# Shaping a minibinder for UPF0235 protein EHM65_02660

The target is the bacterial UPF0235 protein EHM65_02660.

Target sequence: MHLRVKVVPKSSRSELAGIMADGTLKAKVQAPPERGKANAELCALLAKHLGIRPRDVVILSGETSPLKQVRISRQFR

Its binding site spans a strand from E15 to M20, a nonpolar patch around M1 and L50, and loops carrying R13, D22 and R74. The binder, 90 residues long, meets it with two helices.

Starting binder: SEAEEDAFFITKLAITAMRNALERQIEEAKKDPSEKPFLKPVFEEARKSKEKVIKKFRKDLKSKKAFEKYKKQLEDAYKEFVEMAKKAKQ

In silico complex, binder last:
């Protein structure tokens, strides 16, 4: 499963914050944008809502950009 | 199917995101001491994004029954959030 996500770092809340008219999921994170912190919080936020582990959420592109492509891996057991 | 599992999770994310966006608008409306209409762009954006997600499900889901199920969940959630916003003005 693939998601297009716009991340707003340094927010007062860590929350899903709307869907833009183009279908992009907007996510607020409290962490600063510095290397990996906002990305790690985004993965944790999505994993929480999906009931999966943060390691199952992978940023495919846009690691240094607010606009990201995210892949959700489902593990079969 | 995987497409149906994806639709389940996308619907859950979409409903959560729409709810949060509307709750923030309700918070802003409560700061207005008159019953001044608050900005309708958030409702229009939620409606447009809901329609975009429904269009994706129409493309991705083979089962018409599955498509109608998730379309209905999105439509019902949007209606509930609009009604909650109207009641919060009382």
């Amino acid at each position: 499963m693939h998601l297009r996500v716009k991340v707003v770092p340094k927010s007062s809340r860590s929350e899903l914050a709307g869907i833009m008219a183009d279908g992009t999921l907007k996510a607020k994170v409290q962490a600063p944008p510095e290397r990996g912190k906002a990305n790690a919080e985004l993965c944790a936020l999505l994993a929480k809502h999906l009931g999966i582990r943060p390691r199952d959420v992978v940023i495919l592109s846009g690691e240094t950009s607010p606009l990201k492509q995210v892949r959700i891996s489902r593990q079969f057991r | 199917s995987e497409a149906e599992e994806d639709a389940f999770f996308i619907t859950k994310l979409a409903i959560t995101a729409m709810r949060n966006a509307l709750e923030r608008q309700i918070e802003e409306a409560k700061k207005d001491p008159s019953e001044k209409p608050f900005l309708k762009p958030v409702f229009e954006e939620a409606r447009k994004s809901k329609e975009k997600v429904i269009k994706k499900f129409r493309k991705d889901l083979k089962s018409k029954k599955a498509f109608e199920k998730y379309k209905k969940q999105l439509e019902d959630a949007y209606k509930e959030f609009v009604e909650m916003a109207k009641k919060a003005k009382q």

All structures and outcomes here are computed predictions, untested by experiment. Each mutant makes swaps in the parent sequence, the best binder so far.

## 1. L13->Y + K48->R

What happens with a larger, aromatic residue on helix 1 and a different positive side chain on helix 2?

Result: Predicted affinity decreases. Binder L13 rests against target L16 and L50. Tyrosine leaves L50 for G18, I19 and L25, and the binder shifts, losing its salt bridges to target R74. The new arginine also loses lysine's contact with target A21, so either swap could be responsible.

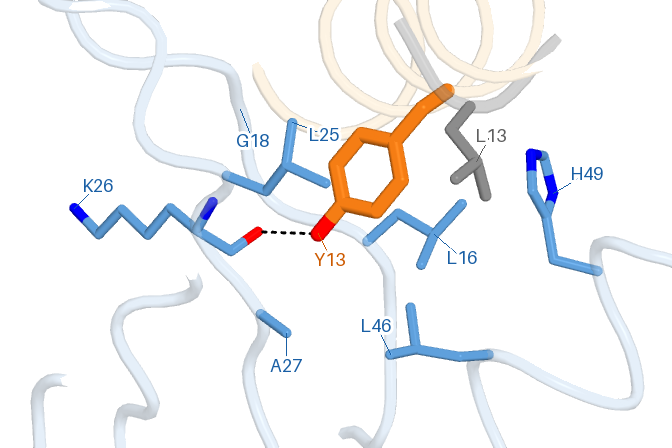
L13->Y near target L16, G18 and L25, with the old side chain gray, the new one orange and target residues blue. Dashes in these pictures mark polar contacts in a single prediction; the description keeps to bonds found in a majority of the models.

## 2. R24->K

Can lysine stand in for arginine on helix 1?

Result: The swap is expected to reduce affinity. Binder R24 lies against target R13 and forms a salt bridge with E15. Lysine loses both and sits near the positive target K28, suggesting that arginine's reach and shape matter beyond its charge.

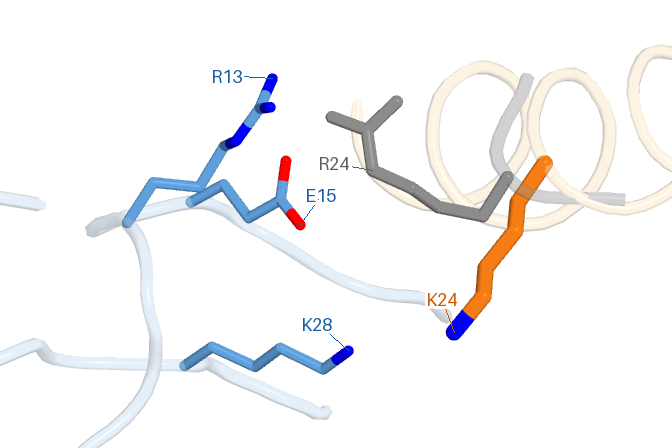
R24->K with target R13, E15 and K28.

## 3. E27->M + E45->I

What if a glutamate on each helix becomes nonpolar?

Result: By the model, this mutant is less likely to bind. Methionine cannot keep binder E27's salt bridge to target R13. Isoleucine retains contact with target M20 but loses A21, and both losses may contribute.

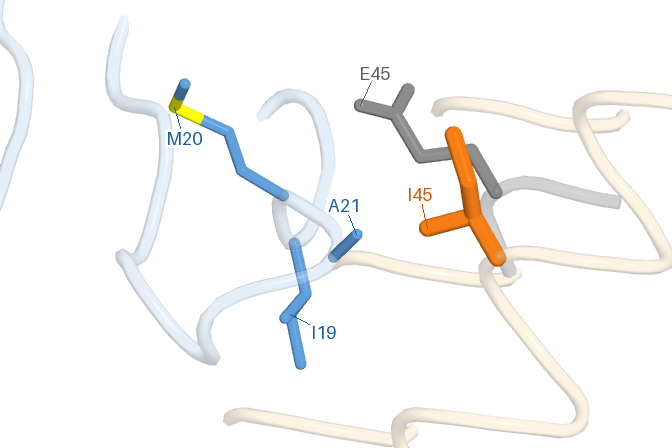
E45->I with target I19, M20 and A21.

## 4. L13->V + R24->E

How does helix 1 respond to a shorter side chain and a reversed charge?

Result: Predicted affinity falls sharply, and the binder cannot be placed reliably. Valine may underfill the space between target L16 and L50, while glutamate may repel target E15.

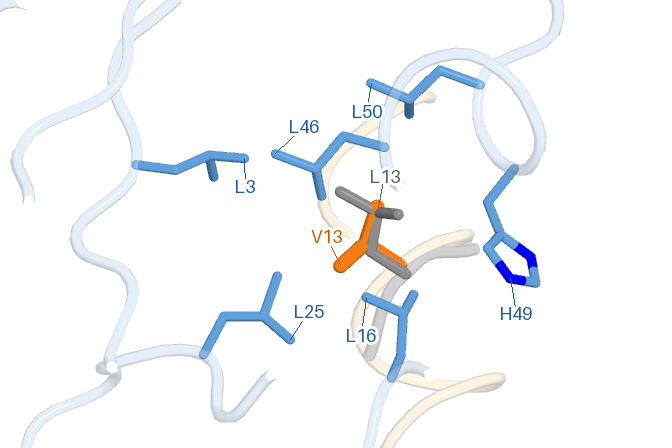
L13->V with target L16, L46 and L50.

## 5. S49->A

What does removing a hydroxyl from helix 2 do?

Result: Predicted affinity increases, and this mutant becomes the parent sequence. Serine touches target I19 and hydrogen-bonds to its backbone. Alanine keeps only the packing. Burying a hydroxyl means stripping away its water, and this hydrogen bond may not repay that cost.

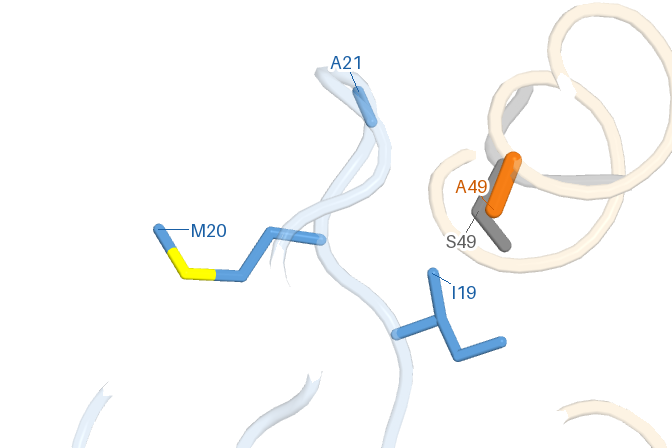
S49->A with target I19, M20 and A21.

## 6. F8->R + F9->M

What follows when helix 1 gives up two neighboring aromatic rings?

Result: The pair is expected to enhance affinity, and both swaps are kept. Binder F8 has no lasting target contact, whereas arginine grazes target L50. Methionine, like F9, sits against target M1 and L50, and binder L13 now reaches target L46. A flexible side chain may fit this patch better, but neither swap is tested alone.

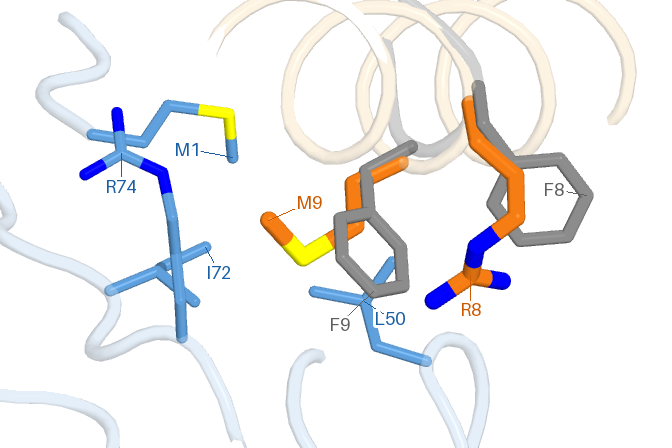
F8->R + F9->M with target M1, L50, I72 and R74.

## 7. K12->L

Does it matter whether this helix 1 position is charged?

Result: Predicted affinity is essentially unchanged, so the parent sequence stays. Lysine's contact with target H49 gives way to leucine's with L50, and binder E27 loses its salt bridge to target R13. These changes may offset one another.

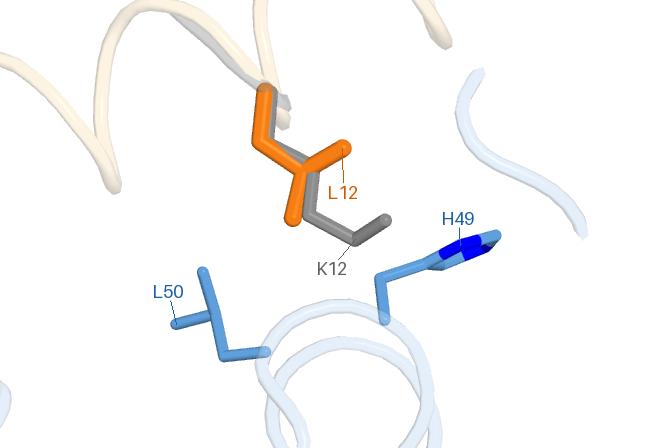
K12->L with target H49 and L50.

## 8. D6->I + L13->M

Suppose helix 1 trades an acid for isoleucine, and leucine for methionine?

Result: The model makes binding far less likely. Isoleucine still touches target M1 but loses binder D6's salt bridge to target R74. Methionine keeps target L16 and L50 while exchanging L46 for L3. The missing charge pair, the altered packing or both could explain the drop.

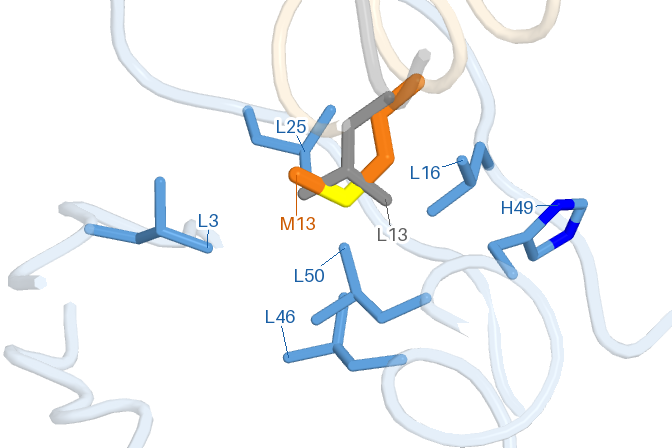
L13->M with target L3, L16, L46 and L50.

## 9. D6->W + N20->W

What do two tryptophans bring to helix 1?

Result: A large decrease in affinity is predicted, with no dependable arrangement of the complex. In the parent sequence, D6 pairs with target R74 and N20 hydrogen-bonds to the backbone of target L16. Bulky rings probably disrupt these polar links.

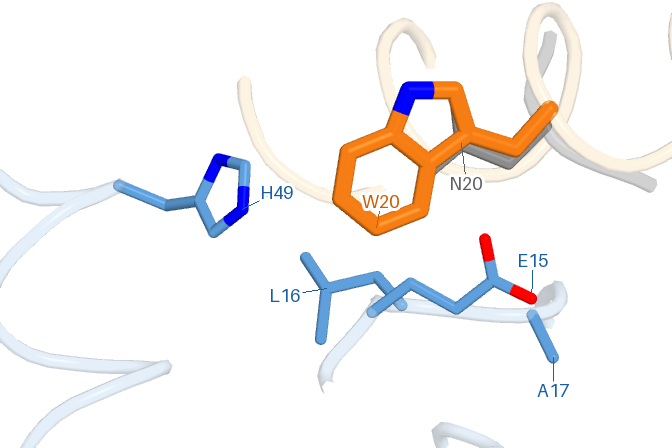
N20->W with target E15, L16 and A17.

## 10. D6->V + A21->W

How about valine early in helix 1 and tryptophan farther along?

Result: These swaps are expected to reduce affinity greatly. Valine keeps target M1 but forfeits the R74 salt bridge. Tryptophan presses on target G18, which alanine only brushes, while binder E45 loses target M20 and A21. The added packing apparently cannot cover the losses.

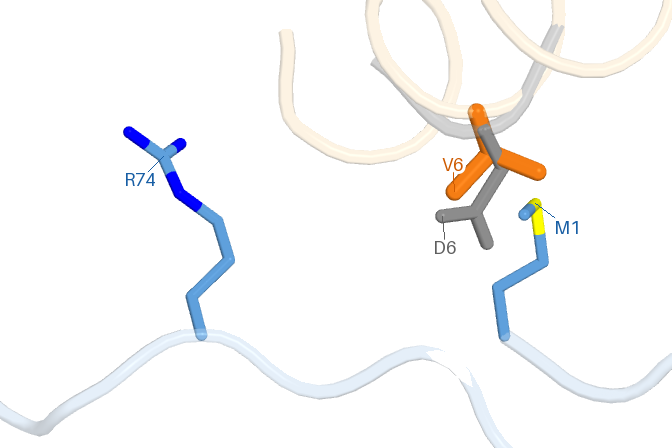
D6->V with target M1 and R74.

## 11. F43->L + K52->Y

What if helix 2 loses a ring in one place and gains one in another?

Result: Binding becomes more likely, by the model, and both swaps enter the parent sequence. Binder K52 touches target D22, and tyrosine extends that contact to G23, whose lack of a side chain may let a flat ring approach. Position 43 makes no persistent target contact either way, though an indirect contribution remains possible.

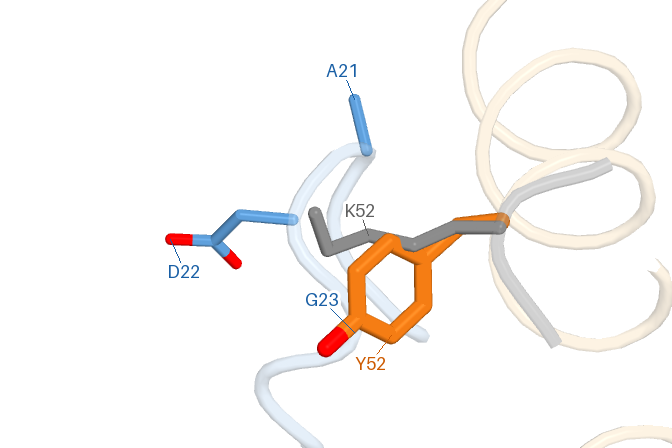
K52->Y with target A21, D22 and G23.

## 12. M18->V + E45->W

How does a smaller residue on helix 1 combine with a larger one on helix 2?

Result: Predicted affinity drops steeply. Binder M18 packs against target I19, which valine scarcely reaches. Tryptophan contacts target M20, as glutamate does. Looser packing on I19 may matter, but these modest changes do not fully explain so large an effect.

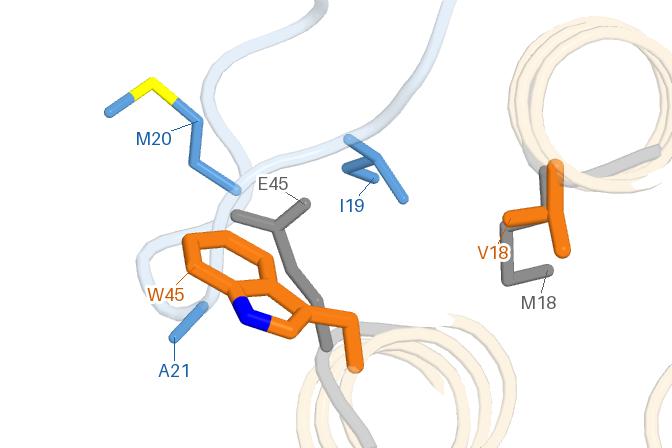
M18->V + E45->W with target I19, M20 and A21.

## 13. N20->F + A49->L

What happens when both helices present bigger nonpolar groups to the target strand?

Result: This mutant is far less likely to bind, by the model, which finds no convincing placement. Phenylalanine cannot reproduce asparagine's hydrogen bond to the target L16 backbone, and leucine may crowd target I19 where alanine fits.

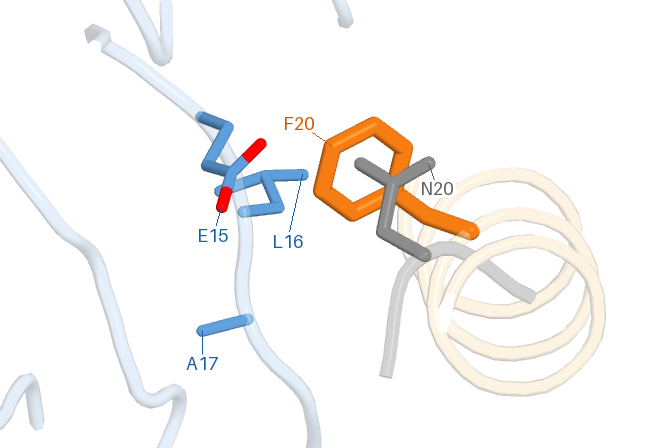
N20->F with target E15, L16 and A17.

## 14. D6->A + L13->G

And if two side chains on helix 1 are trimmed?

Result: Expected affinity is much lower, and the binder's position becomes uncertain. Alanine removes the charge that pairs with target R74. Glycine leaves nothing to pack against target L16, L46 and L50, and may also loosen the helix.

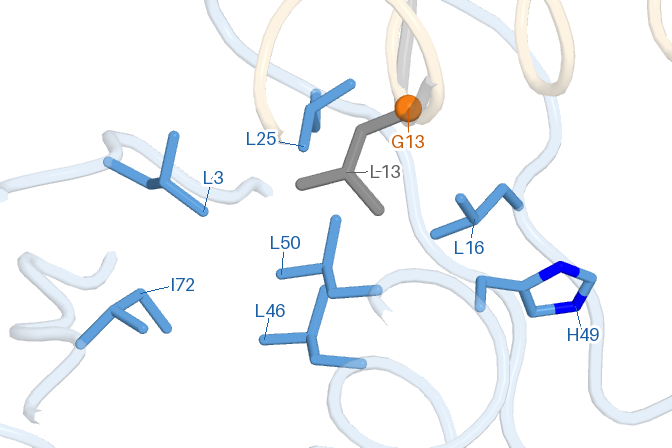
L13->G with target L16, L46 and L50.

## 15. E2->P + E5->D

What comes of changing two glutamates at the start of helix 1?

Result: Predicted affinity holds about level, and neither swap is kept. Proline gives up binder E2's salt bridge to target R74, while aspartate forms one where binder E5 only packs. One charge pair seems to replace the other.

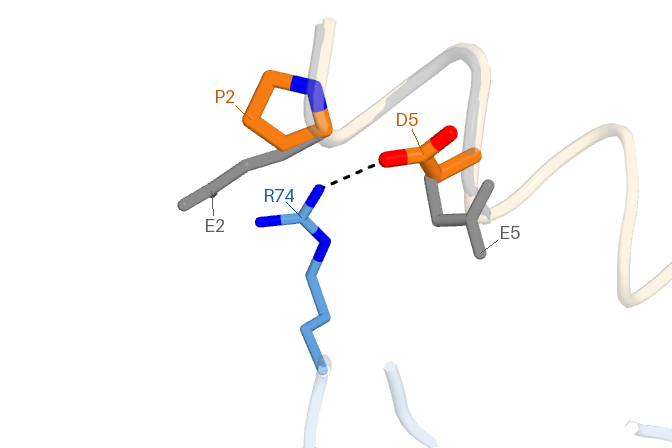
E2->P + E5->D with target R74.

## 16. K12->I

How does isoleucine compare with lysine on helix 1?

Result: Little change in affinity is expected, so lysine stays. Binder K12 now only skims target H49 and L50, whereas isoleucine settles against L50. As with leucine, this contact brings no clear predicted benefit.

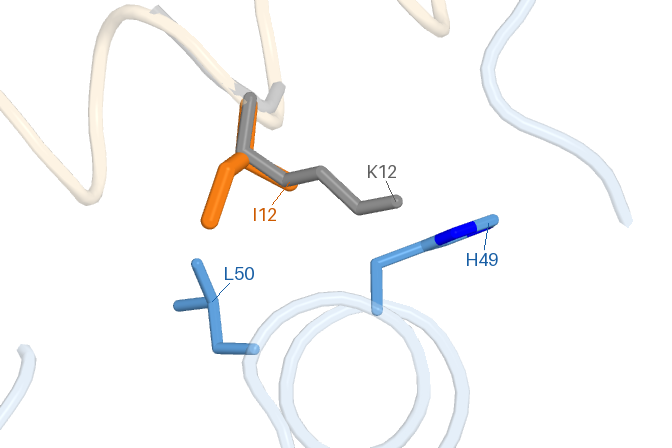
K12->I with target H49 and L50.

## What does this target want from a binder?

The best design carries S49->A + F8->R + F9->M + F43->L + K52->Y. Its interface is confidently modelled, and it is predicted to be far more likely to bind than the start.

Final binder: SEAEEDARMITKLAITAMRNALERQIEEAKKDPSEKPFLKPVLEEARKAKEYVIKKFRKDLKSKKAFEKYKKQLEDAYKEFVEMAKKAKQ

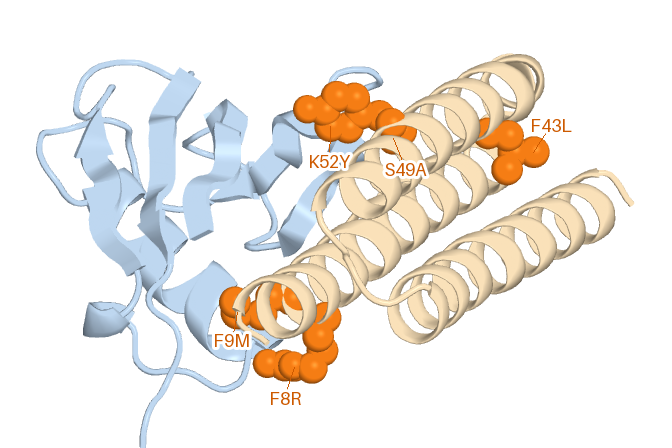
The final complex, with the target pale blue, the binder pale orange and side chains that differ from the start as orange spheres.

On helix 1, the predictions favor a nonpolar center: binder M9 and I10 against target M1, and binder L13 among target L16, L46 and L50. Binder A17 and N20 hydrogen-bond to the target strand's backbone. Salt bridges flank this center, joining binder D6, R24 and E27 to target R74, E15 and R13, respectively.

Farther along the strand, they favor binder M18 and a small A49 against target I19, with binder Y52 over target D22 and G23. Binder positions 2, 5 and 12 tolerate the swaps tried.

The predictions disfavor replacing binder R24, even with lysine. They also disfavor mutants that remove the acid at binder position 6, replace L13, or put bulky nonpolar groups at 20, 45 or 49, although that evidence comes entirely from paired swaps.